Variants of an antibody Fv against the IS66 family accessory protein TnpB

The target is the IS66 family insertion sequence element accessory protein TnpB, from Alphaproteobacteria.

Target sequence: MLMPSQGVRILVATRPVDFRKGHDGLASMVQSALAQDPFTGTVFVFRAKRADRMKILFWDGSGLVMTYKRLEKNSFIWPAIRDGVITLNSPQFEALFAGLDWRRVRSLEPRRPAAAE

Starting antibody, heavy-chain then light-chain variable domain, each numbered sequentially: VH: QVQLQETGGGLVQPGASMKLSCKASGFTFTRYTLYWVRQRPGQGLEWVAWIDLMDGDTDYNDKVKGRATITRDTSSNTAYLQMSSLTSEDTAVYYCARMNEALDYWGQGTTVTVSS VL: DIVLTQTPLTLPVSPGQRATISCRASQSLLYLNINLLQWYQQKPGQPPKLLVYWASKLASGVPARFSGSGSGTDFTLTIHPVEPEDFATYFCQQDYSLSDTFGGGTKLEIK

Predicted starting complex, target first:
């Protein structure tokens, strides 16, 4: 599976999702349960009750793509369970995907040049 | 033209094993979860097992856990249910069904009869 | 396991009338704003056929005389008007848990 490019919205569903749903079933859940459009290129990240599993769903322009990952030992560090979604930036998602603590990831903010003073 | 076809039913003796097959066509096999659901004579429906055809994850009804194995062969678009230590309580019509939003397509079923 | 209790067990109706079948769950089936409760029809010698999913959405090809409603723990399948081909057994099913369960069934019979 390819990592999402920069600038693509990455949304994590915070409540566990039933991984038994097929591609179209998960897309229907994005529309019906999350009030989101699954066909925009937005990357949707799903958790199961078992926290060691991840499914990722996105539209690549020609089709729905679903990718699966299971950690061999540990569990992913998921956001707190709430209704709806949270947004991650690309470095946060990479940390989550690697089973690392995405909450400790900080984006670099642009610095204003000092010469502008 | 989604189709599911079960085979492998028949008469078996108590304590024996069986292996049922579910051949799928008309859809991309690995995009779905496949279920086995059984129906005892004159009774309702009972989930037996499911397998996520993408990742191979499975789960089983407690009544068959330890003596049932659900597997898949993605090259032949076929799922299997293998059960051992059969008793008369396992006598039923066995259906396979595809999970999408719900169990949207079902096979015609195959009958397993466990008798001495 | 989540227990689904269907009432009545047998429902006699005449063609043209309204049939109402209830399903009560032992716990809420609400996931976000989706109720994970399905209805299936089964005629003798045939596999079940999906009628309604997520409490109220009609499956493809199902006539508009079928409708589902309810939320949380209490769900209803309504058939109006009942047609001769609708005499069958109806099952509710939940997939809220990984251990799916079915209701015991309601047999719709000609009055």
């Amino acid at each position: 599976m390819l990592m999402p490019s920069q600038g693509v919205r990455i949304l994590v569903a915070t409540r566990p999702v039933d991984f038994r749903k097929g591609h179209d079933g998960l897309a229907s859940m994005v529309q019906s349960a999350l009030a989101q459009d699954p066909f925009t290129g937005t990357v949707f990240v799903f958790r199961a009750k078992r926290a060691d599993r991840m499914k990722i769903l996105f539209w690549d322009g020609s089709g729905l793509v679903m990718t699966y990952k299971r950690l061999e030992k540990n569990s992913f560090i998921w956001p707190a369970i709430r209704d709806g979604v949270i947004t991650l930036n690309s470095p946060q998602f990479e940390a989550l995907f690697a089973g690392l603590d995405w909450r400790r990831v900080r984006s670099l903010e642009p610095r204003r040049p000092a010469a502008a003073e | 033209q989604v189709q599911l076809q079960e085979t492998g039913g028949g008469l078996v003796q108590p304590g024996a094993s069986m292996k049922l097959s579910c051949k799928a066509s008309g859809f991309t096999f690995t995009r779905y979860t496949l279920y086995w659901v059984r129906q005892r004579p004159g009774q309702g429906l009972e989930w037996v097992a499911w397998i996520d055809l993408m990742d191979g994850d499975t789960d089983y009804n407690d009544k068959v856990k330890g003596r049932a194995t659900i597997t898949r062969d993605t090259s032949s678009n076929t799922a299997y249910l293998q059960m051992s230590s059969l008793t008369s309580e396992d006598t039923a019509v066995y259906y396979c069904a595809r999970m999408n939003e719900a169990l949207d397509y079902w096979g015609q079923g195959t009958t397993v009869t466990v008798s001495s | 396991d989540i227990v689904l209790t269907q009432t009545p067990l047998t429902l006699p109706v005449s063609p043209g009338q309204r049939a109402t079948i209830s399903c009560r769950a032992s716990q809420s089936l609400l996931y976000l704003n989706i109720n994970l409760l399905q209805w299936y029809q089964q005629k003798p010698g045939q596999p079940p056929k999906l009628l309604v999913y997520w409490a109220s959405k009609l499956a493809s090809g199902v006539p508009a005389r079928f409708s589902g409603s309810g939320s949380g723990t209490d769900f209803t399948l309504t058939i109006h008007p009942v047609e001769p081909e609708d005499f069958a057994t109806y099952f509710c099913q939940q997939d809220y848990s990984l251990s799916d369960t079915f209701g015991g069934g309601t047999k719709l019979e000609i009055k």

All structures and binding effects described here are computed predictions; none has been measured.

The first variant puts glutamine in place of heavy-chain Thr33, glutamine in place of heavy-chain Asn100 and glycine in place of light-chain Asn33; computed binding goes down by a large margin, and the starting design stays the best. In that design, the Thr33 side chain hydrogen-bonds to the backbone of the target's Arg20, Asn100 does the same with Gly25, and light-chain Asn33 with Ser32. The variant has no reliable modelled placement, so its new contacts can't be read. Glutamine is longer than either heavy-chain residue it replaces, and may not fit.

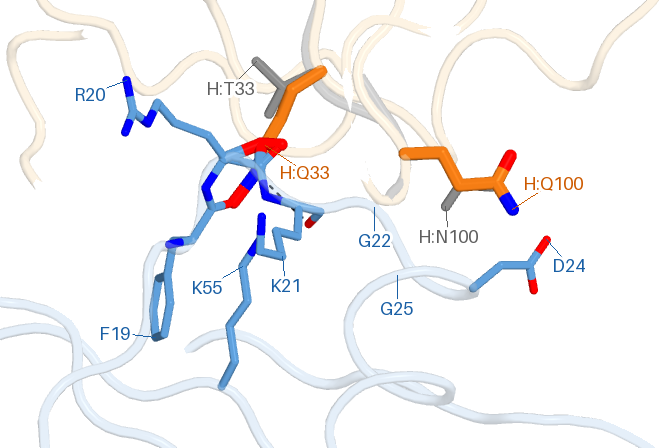
Heavy-chain Thr33 to glutamine and Asn100 to glutamine, old side chains gray and new ones orange, near the target's Arg20, Lys21, Gly22 and Gly25 in blue. Here and below, any dashes link polar atoms that lie close in one sampled model; only those that persist from model to model count as bonds in the text.

With glycine in place of heavy-chain Glu101 and alanine in place of light-chain Asp95, the second variant scores far below the best design so far in the predictions, which is kept. Glu101 contacts the target's Gly25 and Ser28, hydrogen-bonding to Ser28 and, through its own backbone, to Lys21. Asp95 forms a salt bridge with Lys21, and its backbone bonds to Arg20, though it sits near the like-charged Asp18. The variant's pose is too uncertain to compare. Alanine has no charge to offer Lys21, which probably contributes to the drop.

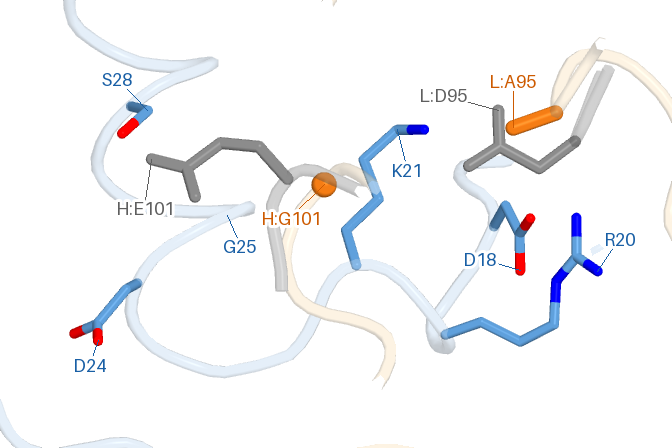
Heavy-chain Glu101 to glycine and light-chain Asp95 to alanine, near the target's Asp18, Arg20, Lys21 and Ser28.

The third variant has leucine in place of heavy-chain Asn100 and glycine in place of light-chain Asp100, and by the model it is much less likely to bind, so neither substitution is kept. Asn100 hydrogen-bonds to the backbone of the target's Gly25, while light-chain Asp100 forms a salt bridge with Arg20. No dependable interface is predicted for the replacements. Neither new side chain can form these polar links, a likely cost that can't be divided between them.

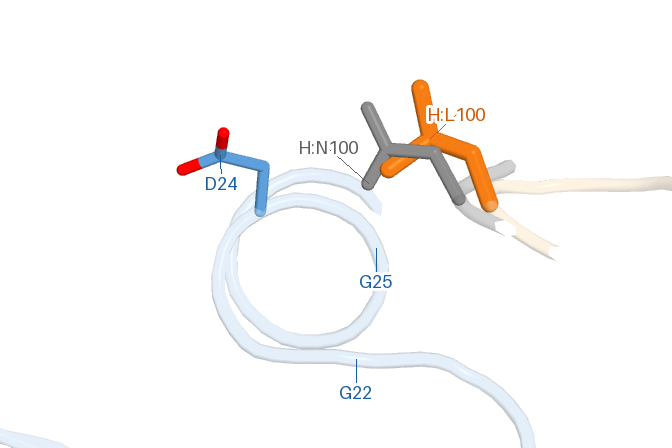
Heavy-chain Asn100 to leucine, near the target's Gly22, Asp24 and Gly25.

Glutamate in place of heavy-chain Met99, combined with methionine in place of heavy-chain Glu101, is predicted to diminish binding, and the best design so far is unchanged. Glu99 trades contact with the target's Arg20 and Lys21 for a salt bridge with Lys21. Met101 still touches Gly25 and Ser28 but loses the hydrogen bonds to Lys21 and Ser28. Contacts also disappear between heavy-chain Tyr32 and Gly22, and between light-chain Tyr31 and both Pro16 and Val17. The new charge pair apparently doesn't make up for these losses.

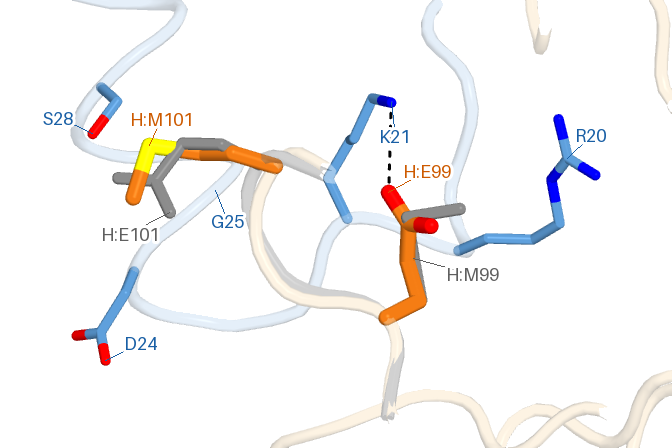
Heavy-chain Met99 to glutamate and Glu101 to methionine, near the target's Arg20, Lys21, Gly25 and Ser28.

The fifth variant, with leucine in place of heavy-chain Asp57 and valine in place of light-chain Ile34, scores below the best design so far by the model and is set aside. Asp57 forms salt bridges with the target's Arg50 and Arg53; Leu57 only rests against Arg53. Val34 keeps contact with Ser32 and Ala33 but loses Met29. Nearby, light-chain Asn33 shifts its hydrogen bond from the backbone of Ser32 to that of Ala33, and light-chain Trp54 gains contact with Ser32. Losing a negative charge beside two arginines is a plausible cause, but the shorter valine may matter too.

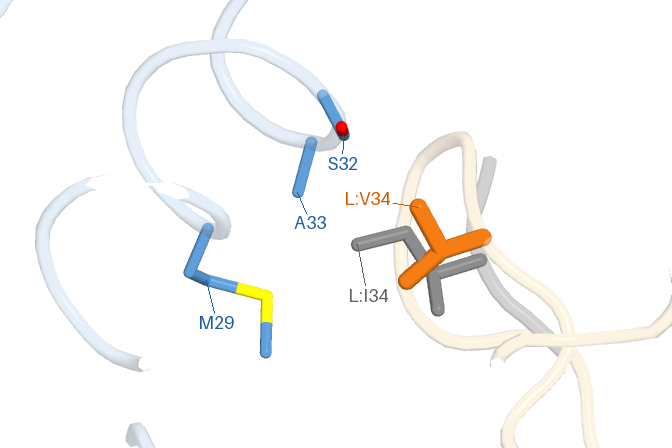
Light-chain Ile34 to valine, near the target's Met29, Ser32 and Ala33.

Threonine in place of heavy-chain Arg31, glycine in place of heavy-chain Glu101 and tyrosine in place of heavy-chain Ala102 make up the sixth variant, which is expected to hurt binding badly; none is carried forward. Arg31 lies against the target's His23 and shares a backbone-to-backbone hydrogen bond with it. Glu101 has the Lys21, Gly25 and Ser28 contacts already described, and Ala102 has no lasting target contact. The model gives no trustworthy arrangement for the variant. Tyrosine is much bulkier than alanine and may crowd the loop.

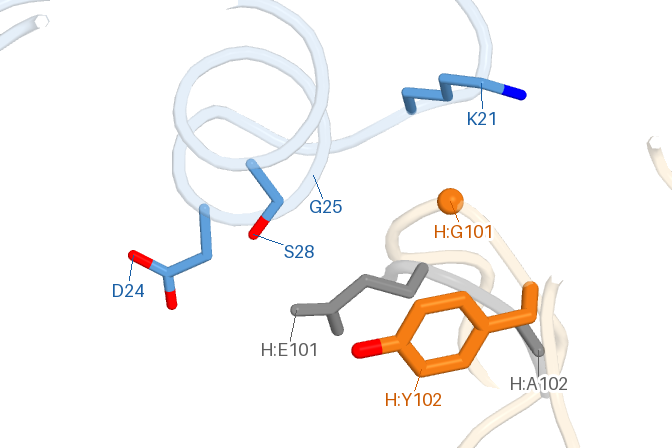
Heavy-chain Glu101 to glycine and Ala102 to tyrosine, near the target's Lys21, Asp24, Gly25 and Ser28.

The seventh variant carries tryptophan in place of heavy-chain Tyr35, phenylalanine in place of light-chain Tyr31 and arginine in place of light-chain Ile34. Its computed binding falls sharply, leaving the best design so far as it was. Tyr35 hydrogen-bonds to the target's Arg20. Light-chain Tyr31 hydrogen-bonds to the backbone of Arg15 and Pro16, and Ile34 sits against Met29, Ser32 and Ala33. The replacements can't be placed with confidence. A long, charged arginine probably suits the greasy contact with Met29 and Ala33 poorly.

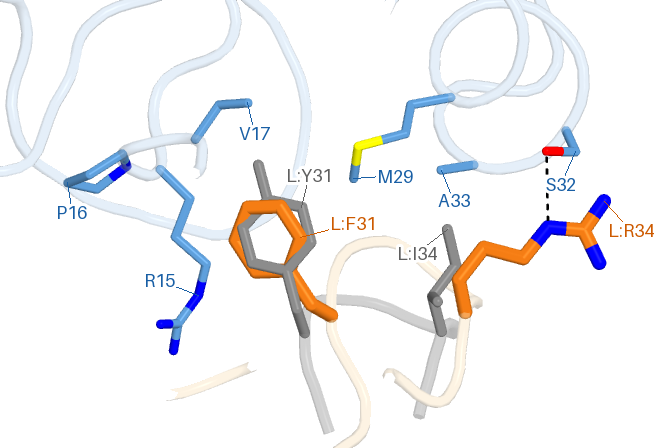
Light-chain Tyr31 to phenylalanine and Ile34 to arginine, near the target's Arg15, Pro16, Met29 and Ala33.

Four heavy-chain substitutions come together next: tryptophan in place of Arg31, histidine in place of Tyr32, aspartate in place of Thr33 and threonine in place of Asp52. The model expects far weaker binding, and all four are dropped. The residues replaced touch the target's His23, Gly22 and Arg20 in turn, and Asp52 forms a salt bridge with Lys55. With no settled pose, the individual effects can't be separated, but threonine can't replace the charge facing Lys55.

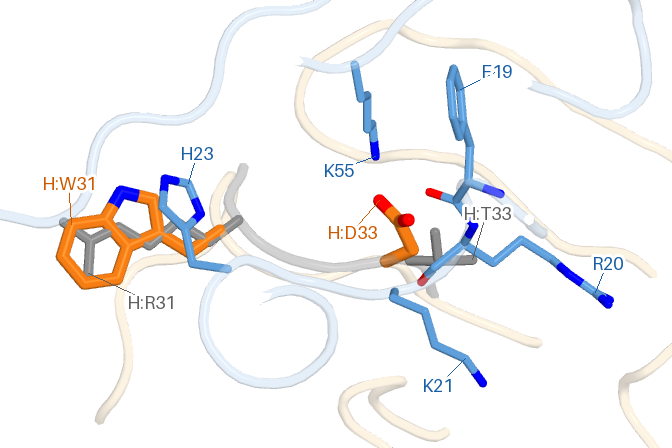
Heavy-chain Arg31 to tryptophan and Thr33 to aspartate, near the target's Arg20, His23 and Lys55.

Tyrosine in place of heavy-chain Arg31 and glutamate in place of light-chain Leu32 are together predicted to boost binding, and both enter the best design so far. Tyr31 keeps the contacts with the target's His23 and adds Met66, both against its side chain and through a hydrogen bond to its backbone. Glu32 forms a salt bridge with Arg15 while still touching Ala33. Elsewhere, heavy-chain Asp55 gains a salt bridge with Arg53, and heavy-chain Tyr32 a hydrogen bond to His23. A few light-chain contacts with Pro16, Val17 and Ser32 are lost. Tyrosine's aromatic ring, with its polar hydroxyl, plausibly suits this mixed surface, though the two substitutions aren't tested apart.

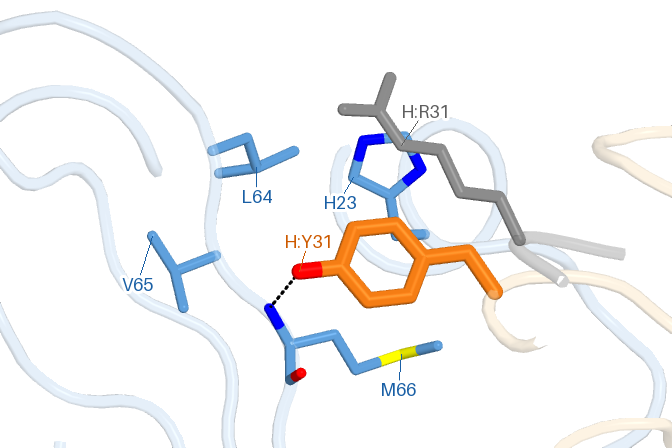
Heavy-chain Arg31 to tyrosine, near the target's His23, Leu64, Val65 and Met66.

The tenth variant puts threonine in place of heavy-chain Met99, glutamine in place of heavy-chain Glu101, leucine in place of light-chain Lys57 and aspartate in place of light-chain Ser97; by the model, it is much less likely to bind, and the best design so far stands. Thr99 still meets the target's Arg20 and Lys21, and Gln101 keeps hydrogen bonds to Lys21 and Ser28. Leu57 loses a marginal touch on Ser32, and Asp97 loses its backbone hydrogen bond to Arg20. Heavy-chain Tyr32 also lets go of Gly22 and His23. These changes don't clearly explain so large a drop.

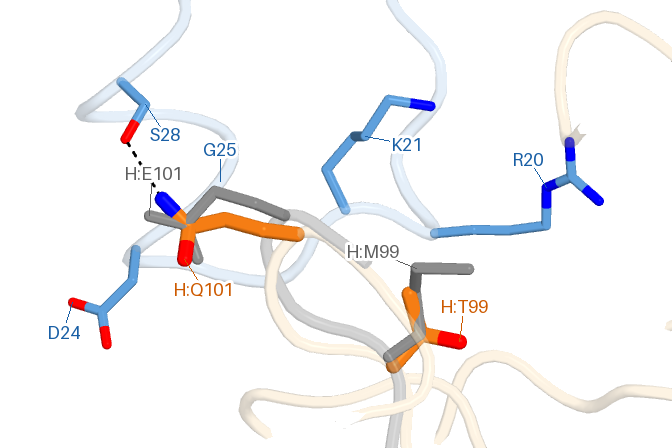
Heavy-chain Met99 to threonine and Glu101 to glutamine, near the target's Arg20, Lys21, Gly25 and Ser28.

With phenylalanine in place of heavy-chain Thr33, leucine in place of light-chain Asp95 and glycine in place of light-chain Asp100, computed binding again goes down by a wide margin, and nothing is kept. Thr33 hydrogen-bonds to the backbone of the target's Arg20, Asp95 pairs with Lys21, and Asp100 pairs with Arg20. The variant's own interface is unresolved. Removing two negative charges that face two positive ones is a likely part of the problem.

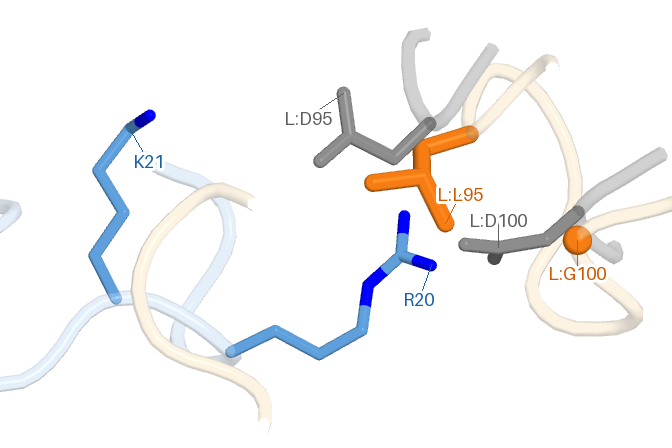
Light-chain Asp95 to leucine and Asp100 to glycine, near the target's Arg20 and Lys21.

The twelfth variant combines histidine in place of heavy-chain Tyr32 with three light-chain substitutions: alanine in place of Asp95, phenylalanine in place of Leu98 and tyrosine in place of Asp100. It scores far below the best design so far in the predictions, which remains in place. Tyr32 touches the target's Gly22 and hydrogen-bonds to His23, Leu98 rests on Arg20, and the two aspartates pair with Lys21 and Arg20. The new contacts can't be modelled reliably. Here too, the lost negative charges probably weigh against it.

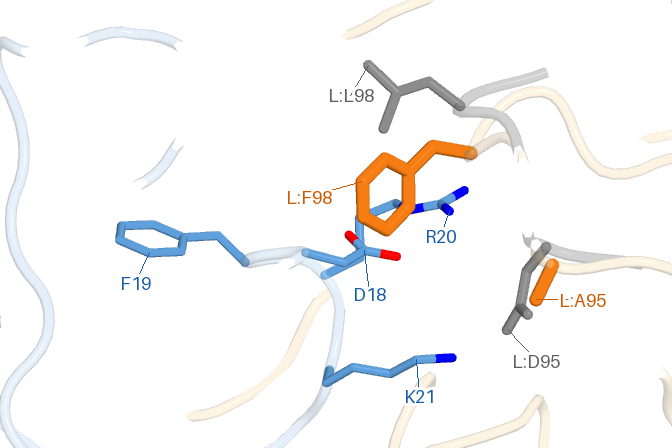
Light-chain Asp95 to alanine and Leu98 to phenylalanine, with the variant laid onto the earlier design's pose, near the target's Asp18, Arg20 and Lys21.

Tryptophan in place of heavy-chain Tyr32 and threonine in place of light-chain Ile34 are predicted to diminish binding, so the best design so far keeps its tyrosine and isoleucine. Trp32 touches the target's Gly22 and Asp24 but gives up the hydrogen bond to His23. Thr34 has no lasting contact where Ile34 met Met29 and Ser32. Heavy-chain Met99 also loses Lys21, and Asn100 its backbone link to Gly22. Threonine is smaller and more polar than isoleucine, a likely disadvantage beside Met29.

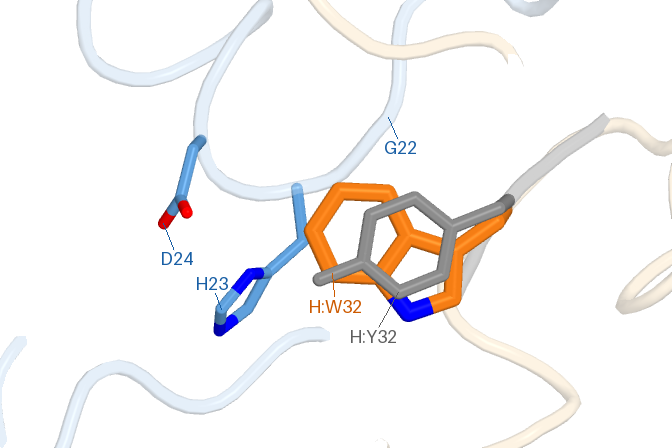
Heavy-chain Tyr32 to tryptophan, near the target's Gly22, His23 and Asp24.

The next variant has aspartate in place of heavy-chain Asn100, glutamine in place of heavy-chain Glu101 and proline in place of light-chain Leu98. Computed binding goes up, and all three substitutions are carried forward. Asp100 keeps the hydrogen bonds to the backbone of the target's Asp24 and Gly25, despite sitting near Asp24's like charge. Gln101 holds its links to Lys21 and Ser28, but loses contact with Ser28's surface. Pro98 has only a faint touch on Arg20, where Leu98 lay against it. The contacts don't explain the gain, and it can't be assigned to one substitution.

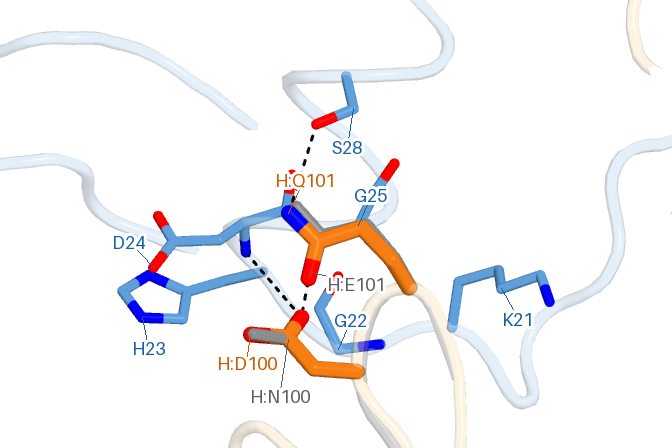
Heavy-chain Asn100 to aspartate and Glu101 to glutamine, near the target's Lys21, Gly22, Asp24, Gly25 and Ser28.

Serine in place of heavy-chain Thr30, serine in place of heavy-chain Thr33, phenylalanine in place of light-chain Tyr31 and tyrosine in place of light-chain Glu32 are expected to hurt binding greatly when combined, and the best design so far is unchanged. Ser33 keeps Thr33's contacts with the target's Arg20, while Ser30 loses a minor touch on Met66. Phe31 gains surface contact but loses the hydrogen bond to the backbone of Pro16. Tyr32 swaps the salt bridge with Arg15 for a hydrogen bond to its backbone, and reaches Leu34 and Asp83. Phenylalanine's missing hydroxyl may contribute, but the contacts don't account for the size of the fall.

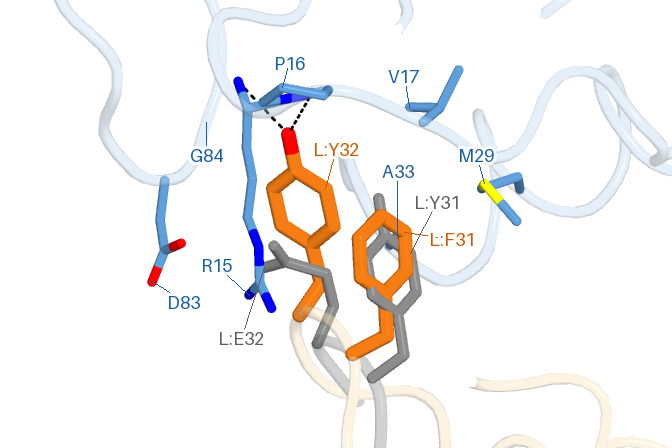
Light-chain Tyr31 to phenylalanine and Glu32 to tyrosine, near the target's Arg15, Pro16, Met29, Ala33 and Asp83.

The sixteenth variant places phenylalanine in place of heavy-chain Tyr32, alanine in place of heavy-chain Gln101, methionine in place of light-chain Glu32 and tyrosine in place of light-chain Ser97. It scores above the best design so far by the model, and all four substitutions are kept. Phe32 still covers the target's Gly22 and His23 without the hydrogen bond to His23. Ala101 retains only its backbone link to Lys21, and Met32 rests on Arg15 and Ala33 without a salt bridge. Tyr97 gives up a backbone hydrogen bond to Arg20 but spreads over Asp18, Arg20 and Lys49. That larger aromatic surface may help, though no substitution is tested alone.

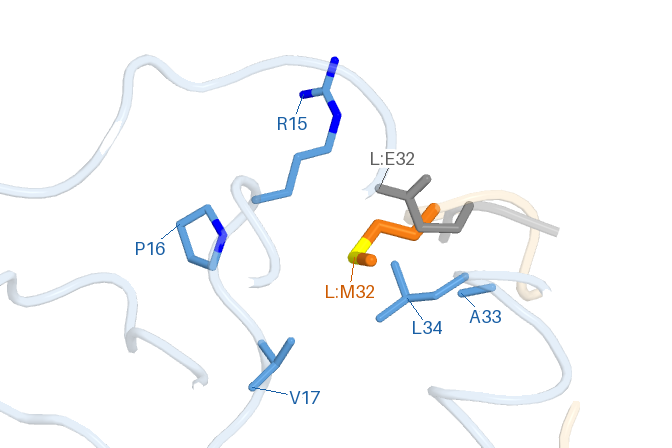
Light-chain Glu32 to methionine, near the target's Arg15, Pro16, Val17, Ala33 and Leu34.

This sixteenth variant is the best design overall, and its predicted binding is far better than the starting antibody's.

Final antibody, heavy-chain then light-chain variable domain: VH: QVQLQETGGGLVQPGASMKLSCKASGFTFTYFTLYWVRQRPGQGLEWVAWIDLMDGDTDYNDKVKGRATITRDTSSNTAYLQMSSLTSEDTAVYYCARMDAALDYWGQGTTVTVSS VL: DIVLTQTPLTLPVSPGQRATISCRASQSLLYMNINLLQWYQQKPGQPPKLLVYWASKLASGVPARFSGSGSGTDFTLTIHPVEPEDFATYFCQQDYYPSDTFGGGTKLEIK

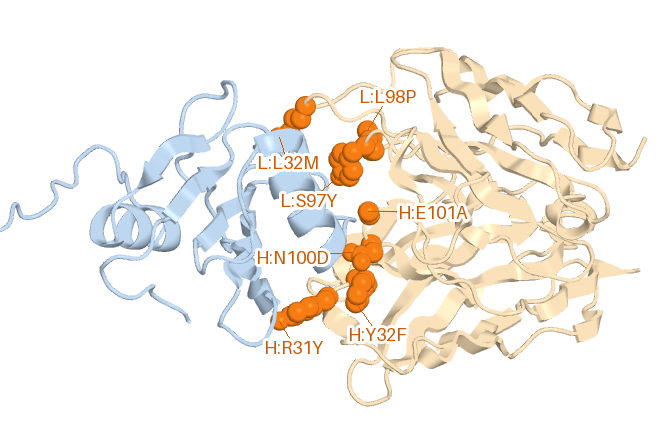
The whole final complex, with the target pale blue, the binder pale orange and the side chains that differ from the start shown as orange spheres.

What this target wants, as far as the predictions go, is negative charge facing its basic residues. They favor keeping light-chain Asp95 against Lys21, and heavy-chain Asp52 and Asp57 against Lys55 and Arg53. Light-chain Asp100 is also worth keeping: its pairing with Arg20 is absent from the final model, but every variant that replaces it scores far lower. All these losses come with other substitutions, so the cost of each remains uncertain.

Around His23 and Met66, the predictions favor tyrosine at heavy-chain position 31 and a phenylalanine or tyrosine ring at 32; histidine and tryptophan at 32 appear only in weaker variants. Heavy-chain Thr33 is best left alone, since even serine appears only in a variant that falls far. Position 100 suits asparagine or aspartate, which hydrogen-bond to the target's backbone, better than glutamine or leucine. Position 101 seems to need its backbone link to Lys21 more than a large side chain, and alanine is enough there.

On the light chain, Ile34 should stay greasy and full-sized beside Met29, and Tyr31 should keep its hydroxyl. Position 32 is more forgiving, with leucine, glutamate and methionine all found in best designs. A broad tyrosine at 97 is favored over Arg20 and Lys49, though its own share of the gain is unknown.